# Designing a minibinder for an archaeal amidohydrolase-related protein

The target is an amidohydrolase-related domain-containing protein from Archaea.

Target sequence: MQYKIFDAHLHTYGTFLAKDDDLISYLDRHNVEKAIITTVNRAASSKIYANDDNGTGEEVSDENRVKKAFENLRKMMPKDQLDHQDVINISNLAPERFVKFFWFNPKIDRDDVDKNYRILENHFKMGFHGVKIHSGIHLIKIPRDIMSLASFMQEYNKNIPLYIHFTPKFSVFGGISSKDLAKLAQSFPNLTIILGHAGLAMEFAIDFGLSLKQYKNIYFETSCSIPYAILSLVKMIGHKRLLFGSDAPVTNPLQLEIEKIMCLPIRSDQKQDIFYNNTNKLFLN

Starting binder sequence: MFFFFFFLLKLYENASEEDRELAKKIYELLDSDDDDDYEEIFDIITSNPNGIQIFFLVAFYYFLNIFKNLNEEEYKLVLKLVFE

Structure prediction before any mutation:
């Protein structure tokens, strides 16, 4: 069975795309017709491991490496919003295939709401149709740090989704809980929320199923979640609120994330909804 | 599958009283809107030689709270997912 695939979370480049390869050819080889695409935070990756030494032979103890990585993560608060010219360039090569999401950091210039609204509006006018935030890397407390963003998005165009990278609440790196997400969804019922990496493990999937089923504006994106967590979400919430996403080529190769859905013991029409129809409906008028 | 939760439970049972108390303190601070509390969590985790173990004990308290508050229908659903 061959499915139409709309990847709900794709990056412009990363570890699993070879330097002599190109993203569109990569999508074609894996039968990915459409994708939500955003940029890469390359500076964050380099700073997490900045003190690892591959060339000098000096060894850092495991304790010191972990501590240094945590300290480096705290220092990764960039001064400026990420540049999305890579997204624009790739999307222009095949405009019908890409939905552009602007990866926004609400902690930058947080007291200058008008500046941030201008930045968001300018990207929407450039054809961006969604916003991504990453609570972990950018140390965002939800809903506290995104109240003005959520309000602006809902009032600007209720059909523009907010993608939220899930980081577990007990993380030192800006975690969120189902309670935090419920407060957000309740406060902004006309905002479409896509929860990225929704599940990870079964315990999180169960929590989301128990706590978030009633909030019909929340969708659950599958990248990085084990198959049993995805299956649990199908059983608890239903397949129509699940969106296939890969996080390729940064965290995962496309093939691996596609196979996680292919292998689920669910009907083929449910797989087609998760792969394509559910995401496609978010961008239809 | 509750294998991650059962791992956390085993960790909790073997943990010192001191580590349990630190993890409970962190758990109670998770919902704080005060950035000083977030810095305190970070400092406890990164300065303590048992910081990774304490991190997982906080995860234990987090999931314990979810699972202890299930109503009958929720409990049956979780049992079905875990054992079927």
């Amino acid at each position: 069975m061959q499915y139409k695939i709309f990847d709900a979370h794709l990056h412009t480049y990363g570890t699993f795309l070879a330097k002599d390869d190109d993203l569109i050819s990569y999508l074609d080889r894996h039968n990915v017709e459409k994708a939500i695409i955003t940029t890469v935070n390359r500076a964050a990756s380099s700073k997490i491991y900045a003190n690892d030494d591959n060339g000098t032979g000096e060894e850092v103890s495991d304790e010191n490496r972990v501590k240094k990585a945590f300290e480096n993560l705290r220092k990764m608060m960039p001064k400026d919003q990420l540049d999305h010219q890579d997204v624009i360039n790739i999307s222009n090569l095949a405009p019908e295939r890409f939905v552009k999401f602007f990866w926004f950091n609400p902690k930058i210039d947080r007291d200058d709401v008008d500046k941030n609204y201008r930045i968001l509006e300018n990207h929407f006018k450039m054809g961006f149709h969604g916003v991504k935030i990453h609570s972990g890397i950018h140390l965002i407390k939800i809903p506290r740090d995104i109240m003005s963003l959520a309000s602006f998005m809902q009032e600007y165009n209720k059909n523009i989704p907010l993608y939220i990278h899930f980081t577990p609440k007990f993380s030192v790196f800006g975690g969120i809980s189902s309670k935090d997400l419920a407060k957000l969804a309740q406060s902004f019922p006309n905002l479409t929320i896509i929860l990225g990496h929704a599940g990870l493990a079964m315990e999180f999937a169960i929590d989301f199923g128990l706590s978030l089923k009633q909030y019909k504006n929340i969708y659950f994106e599958t990248s990085c979640s084990i198959p049993y967590a995805i299956l649990s979400l199908v059983k608890m919430i239903g397949h129509k609120r699940l969106l296939f996403g890969s996080d390729a080529p940064v965290t995962n190769p496309l093939q691996l994330e596609i196979e996680k859905i292919m292998c689920l013991p669910i009907r083929s029409d449910q797989k087609q909804d998760i792969f394509y129809n559910n995401t496609n409906k978010l961008f239809l008028n | 599958m509750f294998f991650f939760f059962f791992f956390l439970l085993k960790l909790y049972e073997n943990a010192s009283e001191e580590d349990r108390e630190l993890a409970k303190k962190i758990y109670e601070l998770l919902d704080s809107d005060d950035d000083d509390d977030y810095e305190e969590i970070f400092d406890i985790i990164t300065s303590n030689p048992n910081g990774i173990q304490i991190f997982f004990l906080v995860a234990f308290y987090y999931f314990l709270n979810i699972f202890k508050n299930l109503n009958e229908e929720e409990y049956k659903l979780v049992l079905k997912l875990v054992f079927e």

All the structures and binding outcomes here come from prediction, and none has been measured.

## Round 1: Y38→L

Up, down or flat: where does predicted binding go with Y38→L, in the binder's third helix?

Result: Flat. The starting design remains the working design.

Y38 rests against target L139, K141 and V172 and hydrogen-bonds to the backbone of V172. Leucine, smaller and without a hydroxyl, only grazes V172. Since so much contact disappears at no clear cost, the tyrosine seems to contribute little overall.

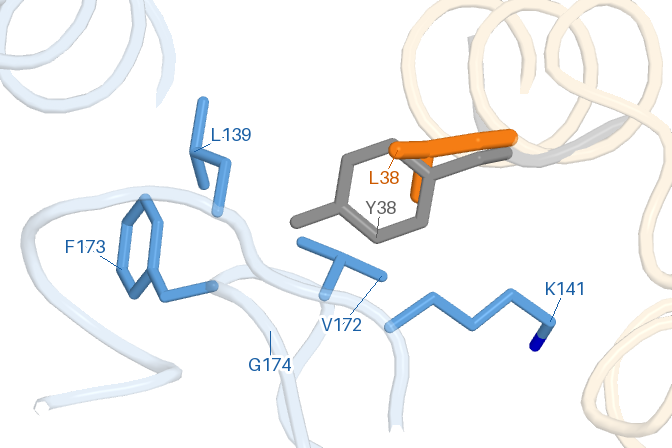
Y38→L near target L139, K141 and V172, with the old side chain in gray, the new one in orange and target residues in blue. In every panel, a dashed line is a polar contact in that particular model; a bond that most other predictions lack is treated as absent in the text.

## Round 2: E84→M

Which word fits the predicted binding after E84→M at the binder's C-terminus, stronger or weaker?

Result: Weaker. The substitution is dropped.

E84 only brushes target Y228, whereas methionine lies against both Y228 and K235. Elsewhere, binder F2 loses touch with target I206, and binder D31 loses its salt bridge to target K179. Those losses may outweigh the local gain, or this exposed end may prefer a polar side chain.

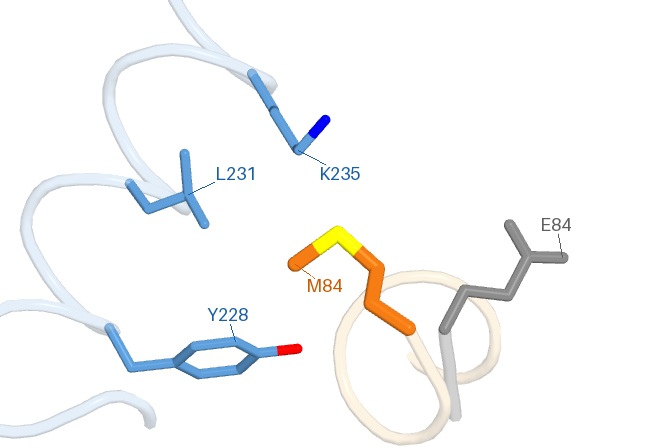
E84→M beside target Y228, L231 and K235.

## Round 3: F2→Y

How would F2→Y, in the binder's N-terminal loop, change the modelled interaction with the target?

Result: It likely wouldn't change it. The working design keeps F2.

The phenylalanine touches target I206, while the more polar tyrosine finds no consistent partner. Neighbouring binder F3 meets target E203 instead. Either the new contact compensates or the old one matters little.

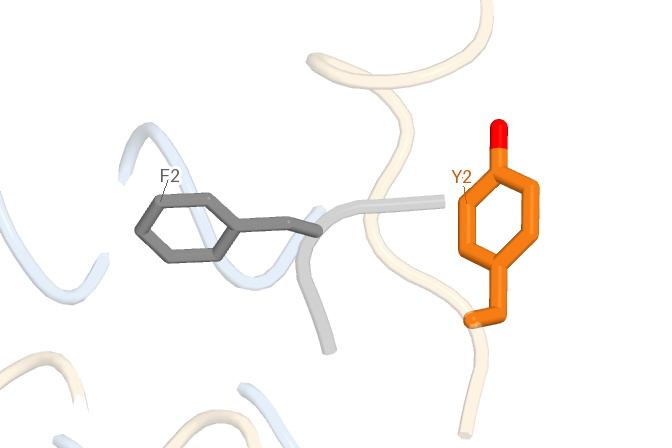
F2→Y, with the old binder overlaid on the new pose and no target residue near enough to show.

## Round 4: L30→Q

Is the binder predicted to bind better with L30→Q in its second helix?

Result: No, worse. Leucine stays.

L30 sits against target K169 and F170, and its backbone hydrogen-bonds to K169. Glutamine still touches both and makes hydrogen bonds to the backbone of target K169 and S171. Binder D35 gains a salt bridge to target K107, but binder D31 loses its bridge to target K179, and binder Y62 parts from K169. A plausible reading is that leucine suits the aromatic ring and lysine stem here better than an amide, which must shed water to fit.

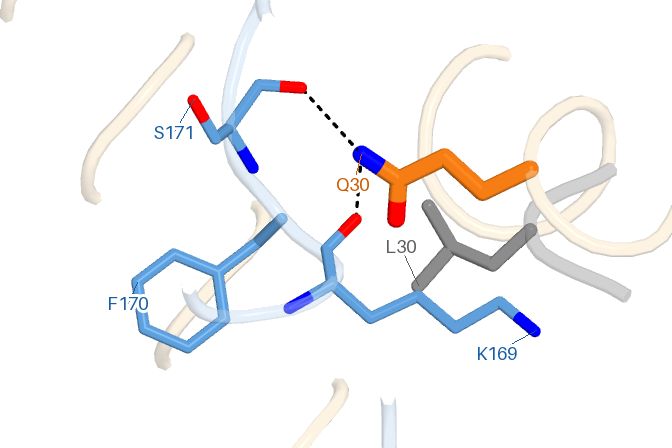
L30→Q among target K169, F170 and S171.

## Round 5: S32→W, D33→Q and L81→M

True or false: with S32→W and D33→Q in the loop after helix 2, plus L81→M in helix 5, the binder would outperform the working design in predicted binding.

Result: False, it would underperform. All three are discarded.

Binder positions 32 and 33 keep their backbone hydrogen bonds to target K141 and R144, respectively. However, Q33 no longer nestles against R144 and lacks the negative charge that complements an arginine. M81 retains leucine's contacts with target K235 and M236 and adds S232, but loses the backbone bond to target Y228. Binder D35 again gains target K107 as D31 loses K179. The decline cannot be assigned to any one substitution.

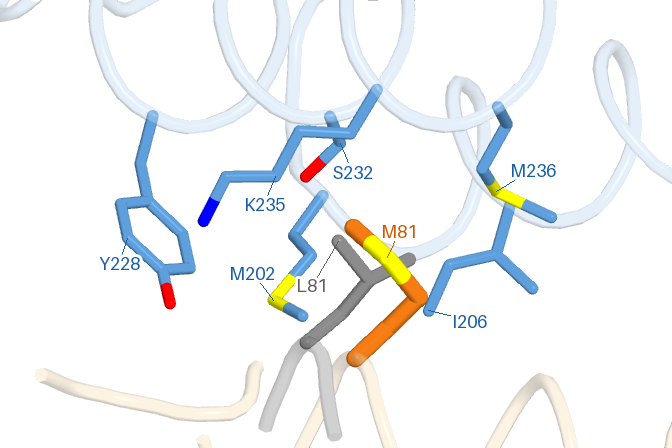
L81→M with target Y228, S232, K235 and M236 among its neighbours.

## Round 6: L81→V

What does L81→V alone, in the binder's fifth helix, do to the predicted interaction?

Result: It enhances it. This variant becomes the working design.

Valine keeps the contacts with target K235 and M236, adds S232 and makes a backbone hydrogen bond to K235. The backbone bond to target Y228 passes from binder position 81 to V82, and binder V78 now reaches target L210. A shorter hydrophobic side chain may let the helix settle more snugly than leucine or methionine allows.

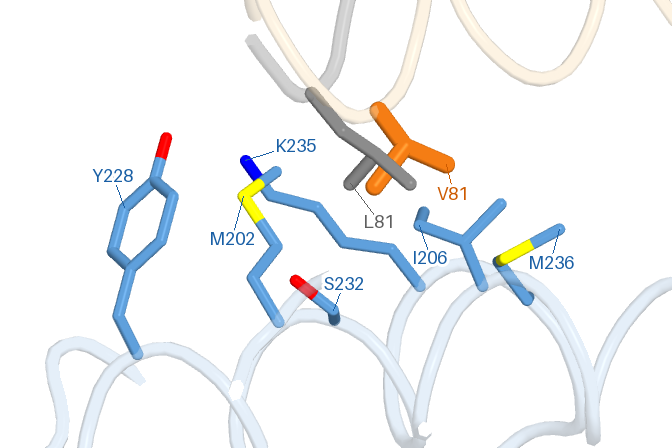
L81→V surrounded by target M202, I206, Y228, S232, K235 and M236.

## Round 7: M1→P

Does M1→P, at the binder's N-terminus, send predicted binding up, send it down or leave it flat?

Result: Flat. The working design keeps M1.

In the working design, M1 has no lasting contact with the target. Proline's compact ring lies against target M202 and Y228, a chemically reasonable match. The contacts do not explain why this brings no benefit, though a loose chain end may make a poor anchor.

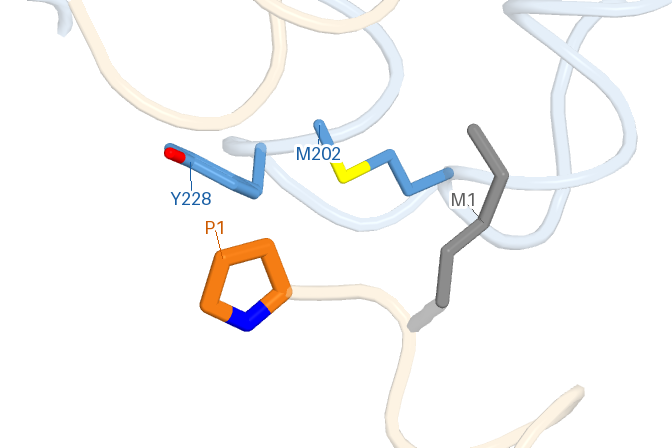
M1→P near target M202 and Y228, with the old binder overlaid on the new pose.

## Round 8: L77→E

Is predicted binding stronger or weaker with L77→E in the binder's fifth helix?

Result: Neither; about equal. L77 is retained.

Leucine and glutamate both lean on target M236. Glutamate's methylene groups can supply some nonpolar contact while its charged tip faces water, which may be why this position tolerates the charge.

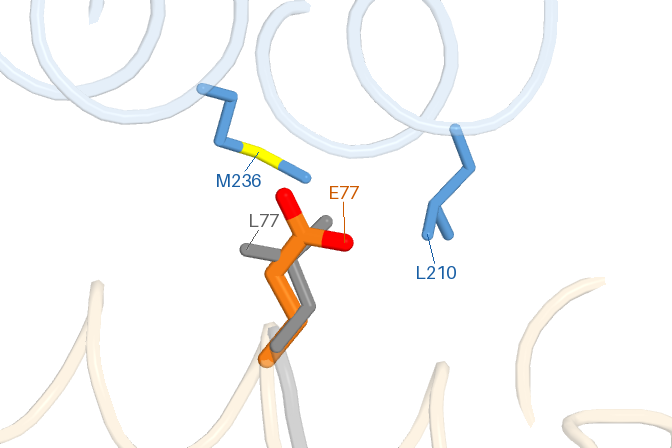
L77→E next to target L210 and M236.

## Round 9: F4→L, Y38→D and F55→I

How would F4→L, Y38→D and F55→I, in binder helices 1, 3 and 4, together change the modelled interaction?

Result: They would strengthen it. All three enter the working design.

L4 preserves phenylalanine's contact and backbone hydrogen bond with target E203. Y38, which by now touches and hydrogen-bonds to target K141, gives way to an aspartate that forms a salt bridge with it. Position 55 shifts from target F170 and S171 to V172. Binder F42 also reaches V172, while binder T46 leaves target F70.

The charge pair is an appealing explanation, and it fits round 1, where uncharged leucine at 38 brings no gain. Still, these substitutions arrive together, so the credit stays with the set.

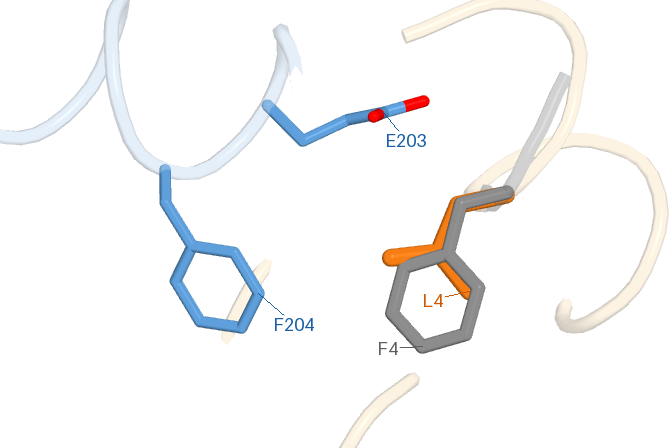
F4→L beside target E203 and F204.

## Round 10: E74→D

Does E74→D, in the binder's fifth helix, give better predicted binding?

Result: No, about the same. Glutamate stays.

Both acids touch target L210, which has no charge to pair with, so shortening the side chain probably changes little. Farther away, binder T46 and I52 pick up target F70 and V66, respectively, without a clear payoff.

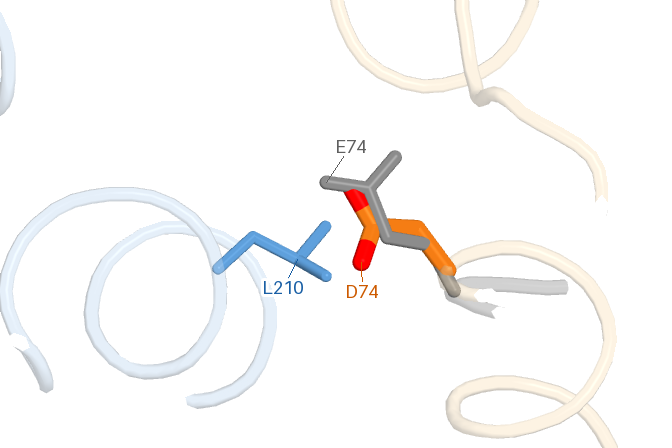
E74→D alongside target L210.

## Round 11: E84→Q

True or false: E84→Q, at the binder's C-terminus, would beat the working design in predicted binding.

Result: True, it would beat it. Q84 is carried forward.

E84 now makes only glancing contact with target K235. Glutamine fits against target Y228, L231 and K235 and hydrogen-bonds to both S232 and the backbone of Y228. Elsewhere, binder I52, Y62 and V81 gain contact with target V66, D207 and I206, respectively, while binder F42 leaves target V172.

Glutamine's neutral amide can donate hydrogen bonds, unlike charged glutamate or the methionine of round 2. That ability, at nearly the same size, likely helps fasten the end of the chain.

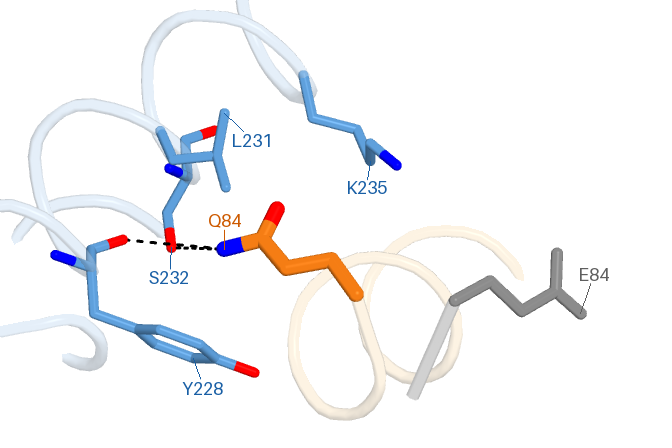
E84→Q among target Y228, L231, S232 and K235.

## Round 12: P49→K, F63→L and L70→F

What happens to the predicted interaction when F63→L, in the binder's fourth helix, is combined with the loop substitutions P49→K and L70→F?

Result: It is greatly diminished. None is kept.

Position 49 only skims target E63 as either residue, and F70 in the binder makes fuller contact with target L210 than leucine does. Binder F63 lies against target F170, E203 and F204, but L63 holds only E203. Adjacent binder Y62 loses its hydrogen bond and contact with target D207, and binder V81 loses target I206. New contacts from binder F3 to target E203 and from Y62 to target K169 do not compensate.

Removing a ring from the aromatic cluster is the likeliest cause, although F63→L is not tested alone.

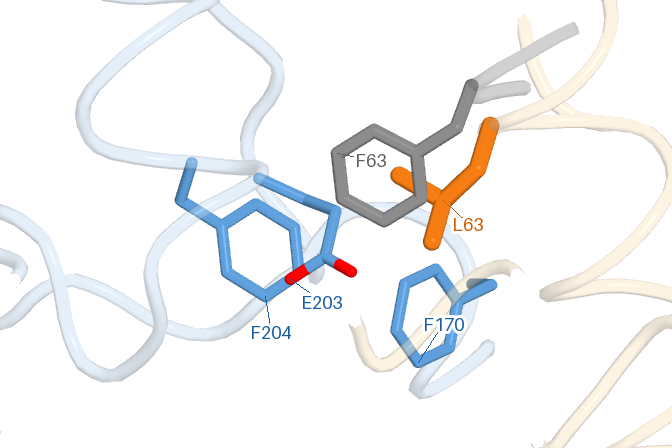
F63→L facing target F170, E203 and F204.

## Round 13: L30→V, E39→Q and Q84→H

Up, down or flat: how does predicted binding respond to L30→V in binder helix 2, E39→Q in helix 3 and Q84→H at the C-terminus?

Result: Down. The working design is unchanged.

V30 still touches target K169 but loses the backbone bond to it and the contact with target F170. Q39 reduces a salt bridge with target R74 to a hydrogen bond. H84 stays in glutamine's site and bonds to target S232 and K235, but not to the backbone of Y228. Binder D31 gains a salt bridge to K169. Each substitution gives something up, so any could contribute, though the outcome agrees with round 4 in favoring leucine at 30.

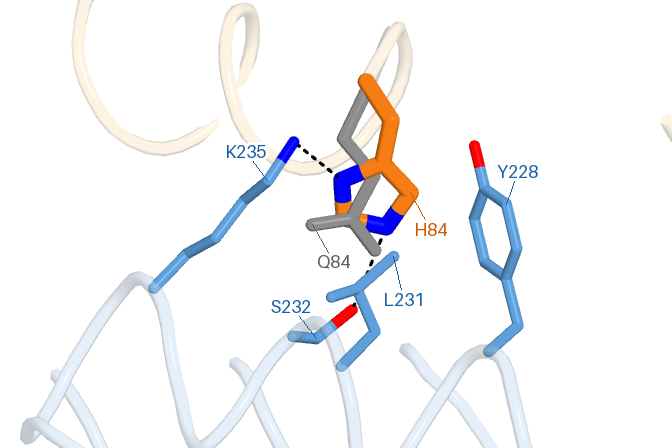
Q84→H with target Y228, L231, S232 and K235.

## Round 14: F42→E

Stronger or weaker: which describes predicted binding with F42→E in the binder's third helix?

Result: Neither; about equal. F42 remains.

Glutamate maintains phenylalanine's contact with target F70 and adds a salt bridge to target R74. Meanwhile, binder E39 loses its own bridge to R74, and binder L30 loses target F170. The arginine seems simply to change partners, for no net gain.

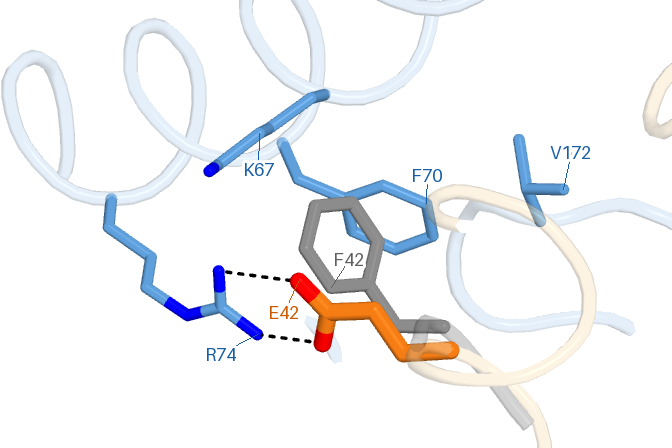
F42→E near target K67, F70, R74 and V172.

## Round 15: P49→K

How would P49→K on its own, in the loop before the binder's fourth helix, change the modelled interaction?

Result: It probably wouldn't change it. Proline is kept.

Both residues make only faint contact with target E63, and the lysine forms no salt bridge despite its opposite charge. This suggests that the large drop in round 12 comes from F63→L, L70→F or both.

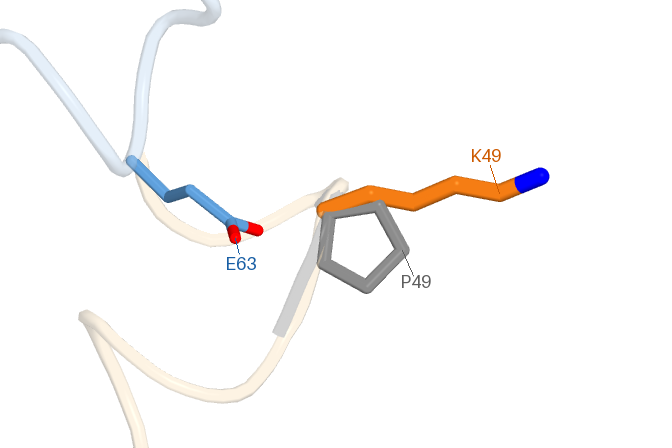
P49→K near target E63.

## Round 16: K80→R

Is binding predicted to be better with K80→R in the binder's fifth helix?

Result: No, about the same. The working design keeps K80.

Neither side chain consistently reaches the target, and the positive charge is preserved, so there is little reason to expect a difference.

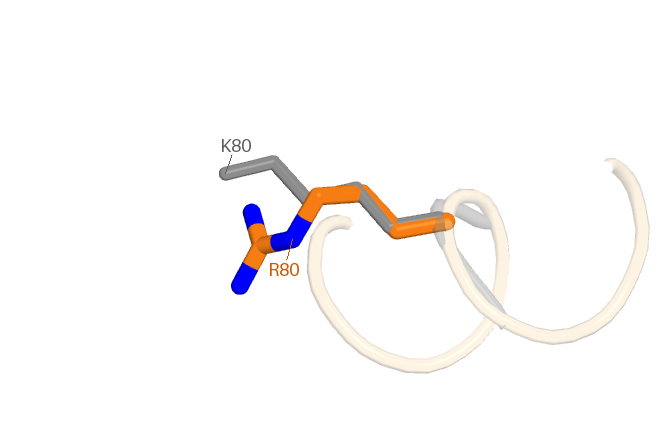
K80→R, with no target residue close enough to appear.

## The final design

The best design is the one from round 11, carrying F4→L, Y38→D, F55→I, L81→V and E84→Q. It is predicted to bind far better than the starting design, and its interface is modelled with confidence.

Final binder sequence: MFFLFFFLLKLYENASEEDRELAKKIYELLDSDDDDDDEEIFDIITSNPNGIQIIFLVAFYYFLNIFKNLNEEEYKLVLKVVFQ

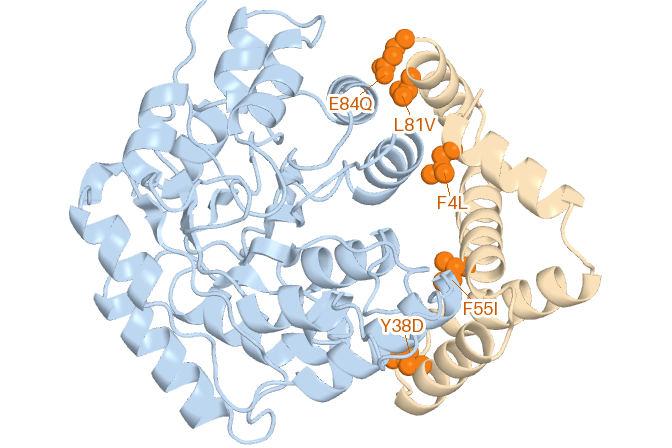
The final complex, with the target in pale blue, the binder in pale orange and side chains that differ from the start as orange spheres.

## What this target wants from a binder

The predictions favor hydrophobic cover for target F170, supplied by binder L30, V58, A59, Y62 and F63. Leucine looks best among the residues tried at 30. An aromatic ring appears valuable at 63, where it also meets target F204, while binder Y62 hydrogen-bonds to target D207. Nearby, target E203 takes hydrogen bonds from the backbone of binder positions 4 and 5.

Along target I206, S232 and M236, the predictions favor a small hydrophobic residue, valine, at binder position 81. At 84 they favor glutamine, a neutral amide that bonds to target S232 and the backbone of Y228.

The favored design also meets the target's positive charges with acids: binder D31 pairs with K179, D35 with R144, D38 with K141 and E39 with R74. The individual worth of these pairs is untested.

The predictions argue against glutamine at binder position 30 and methionine at 84. Less certainly, they warn against shrinking F63 or neutralizing D33 or E39. The substitutions tried at 1, 2, 42, 49, 74, 77 and 80 make little predicted difference, and an added contact is worth judging by what the rest of the interface gives up for it.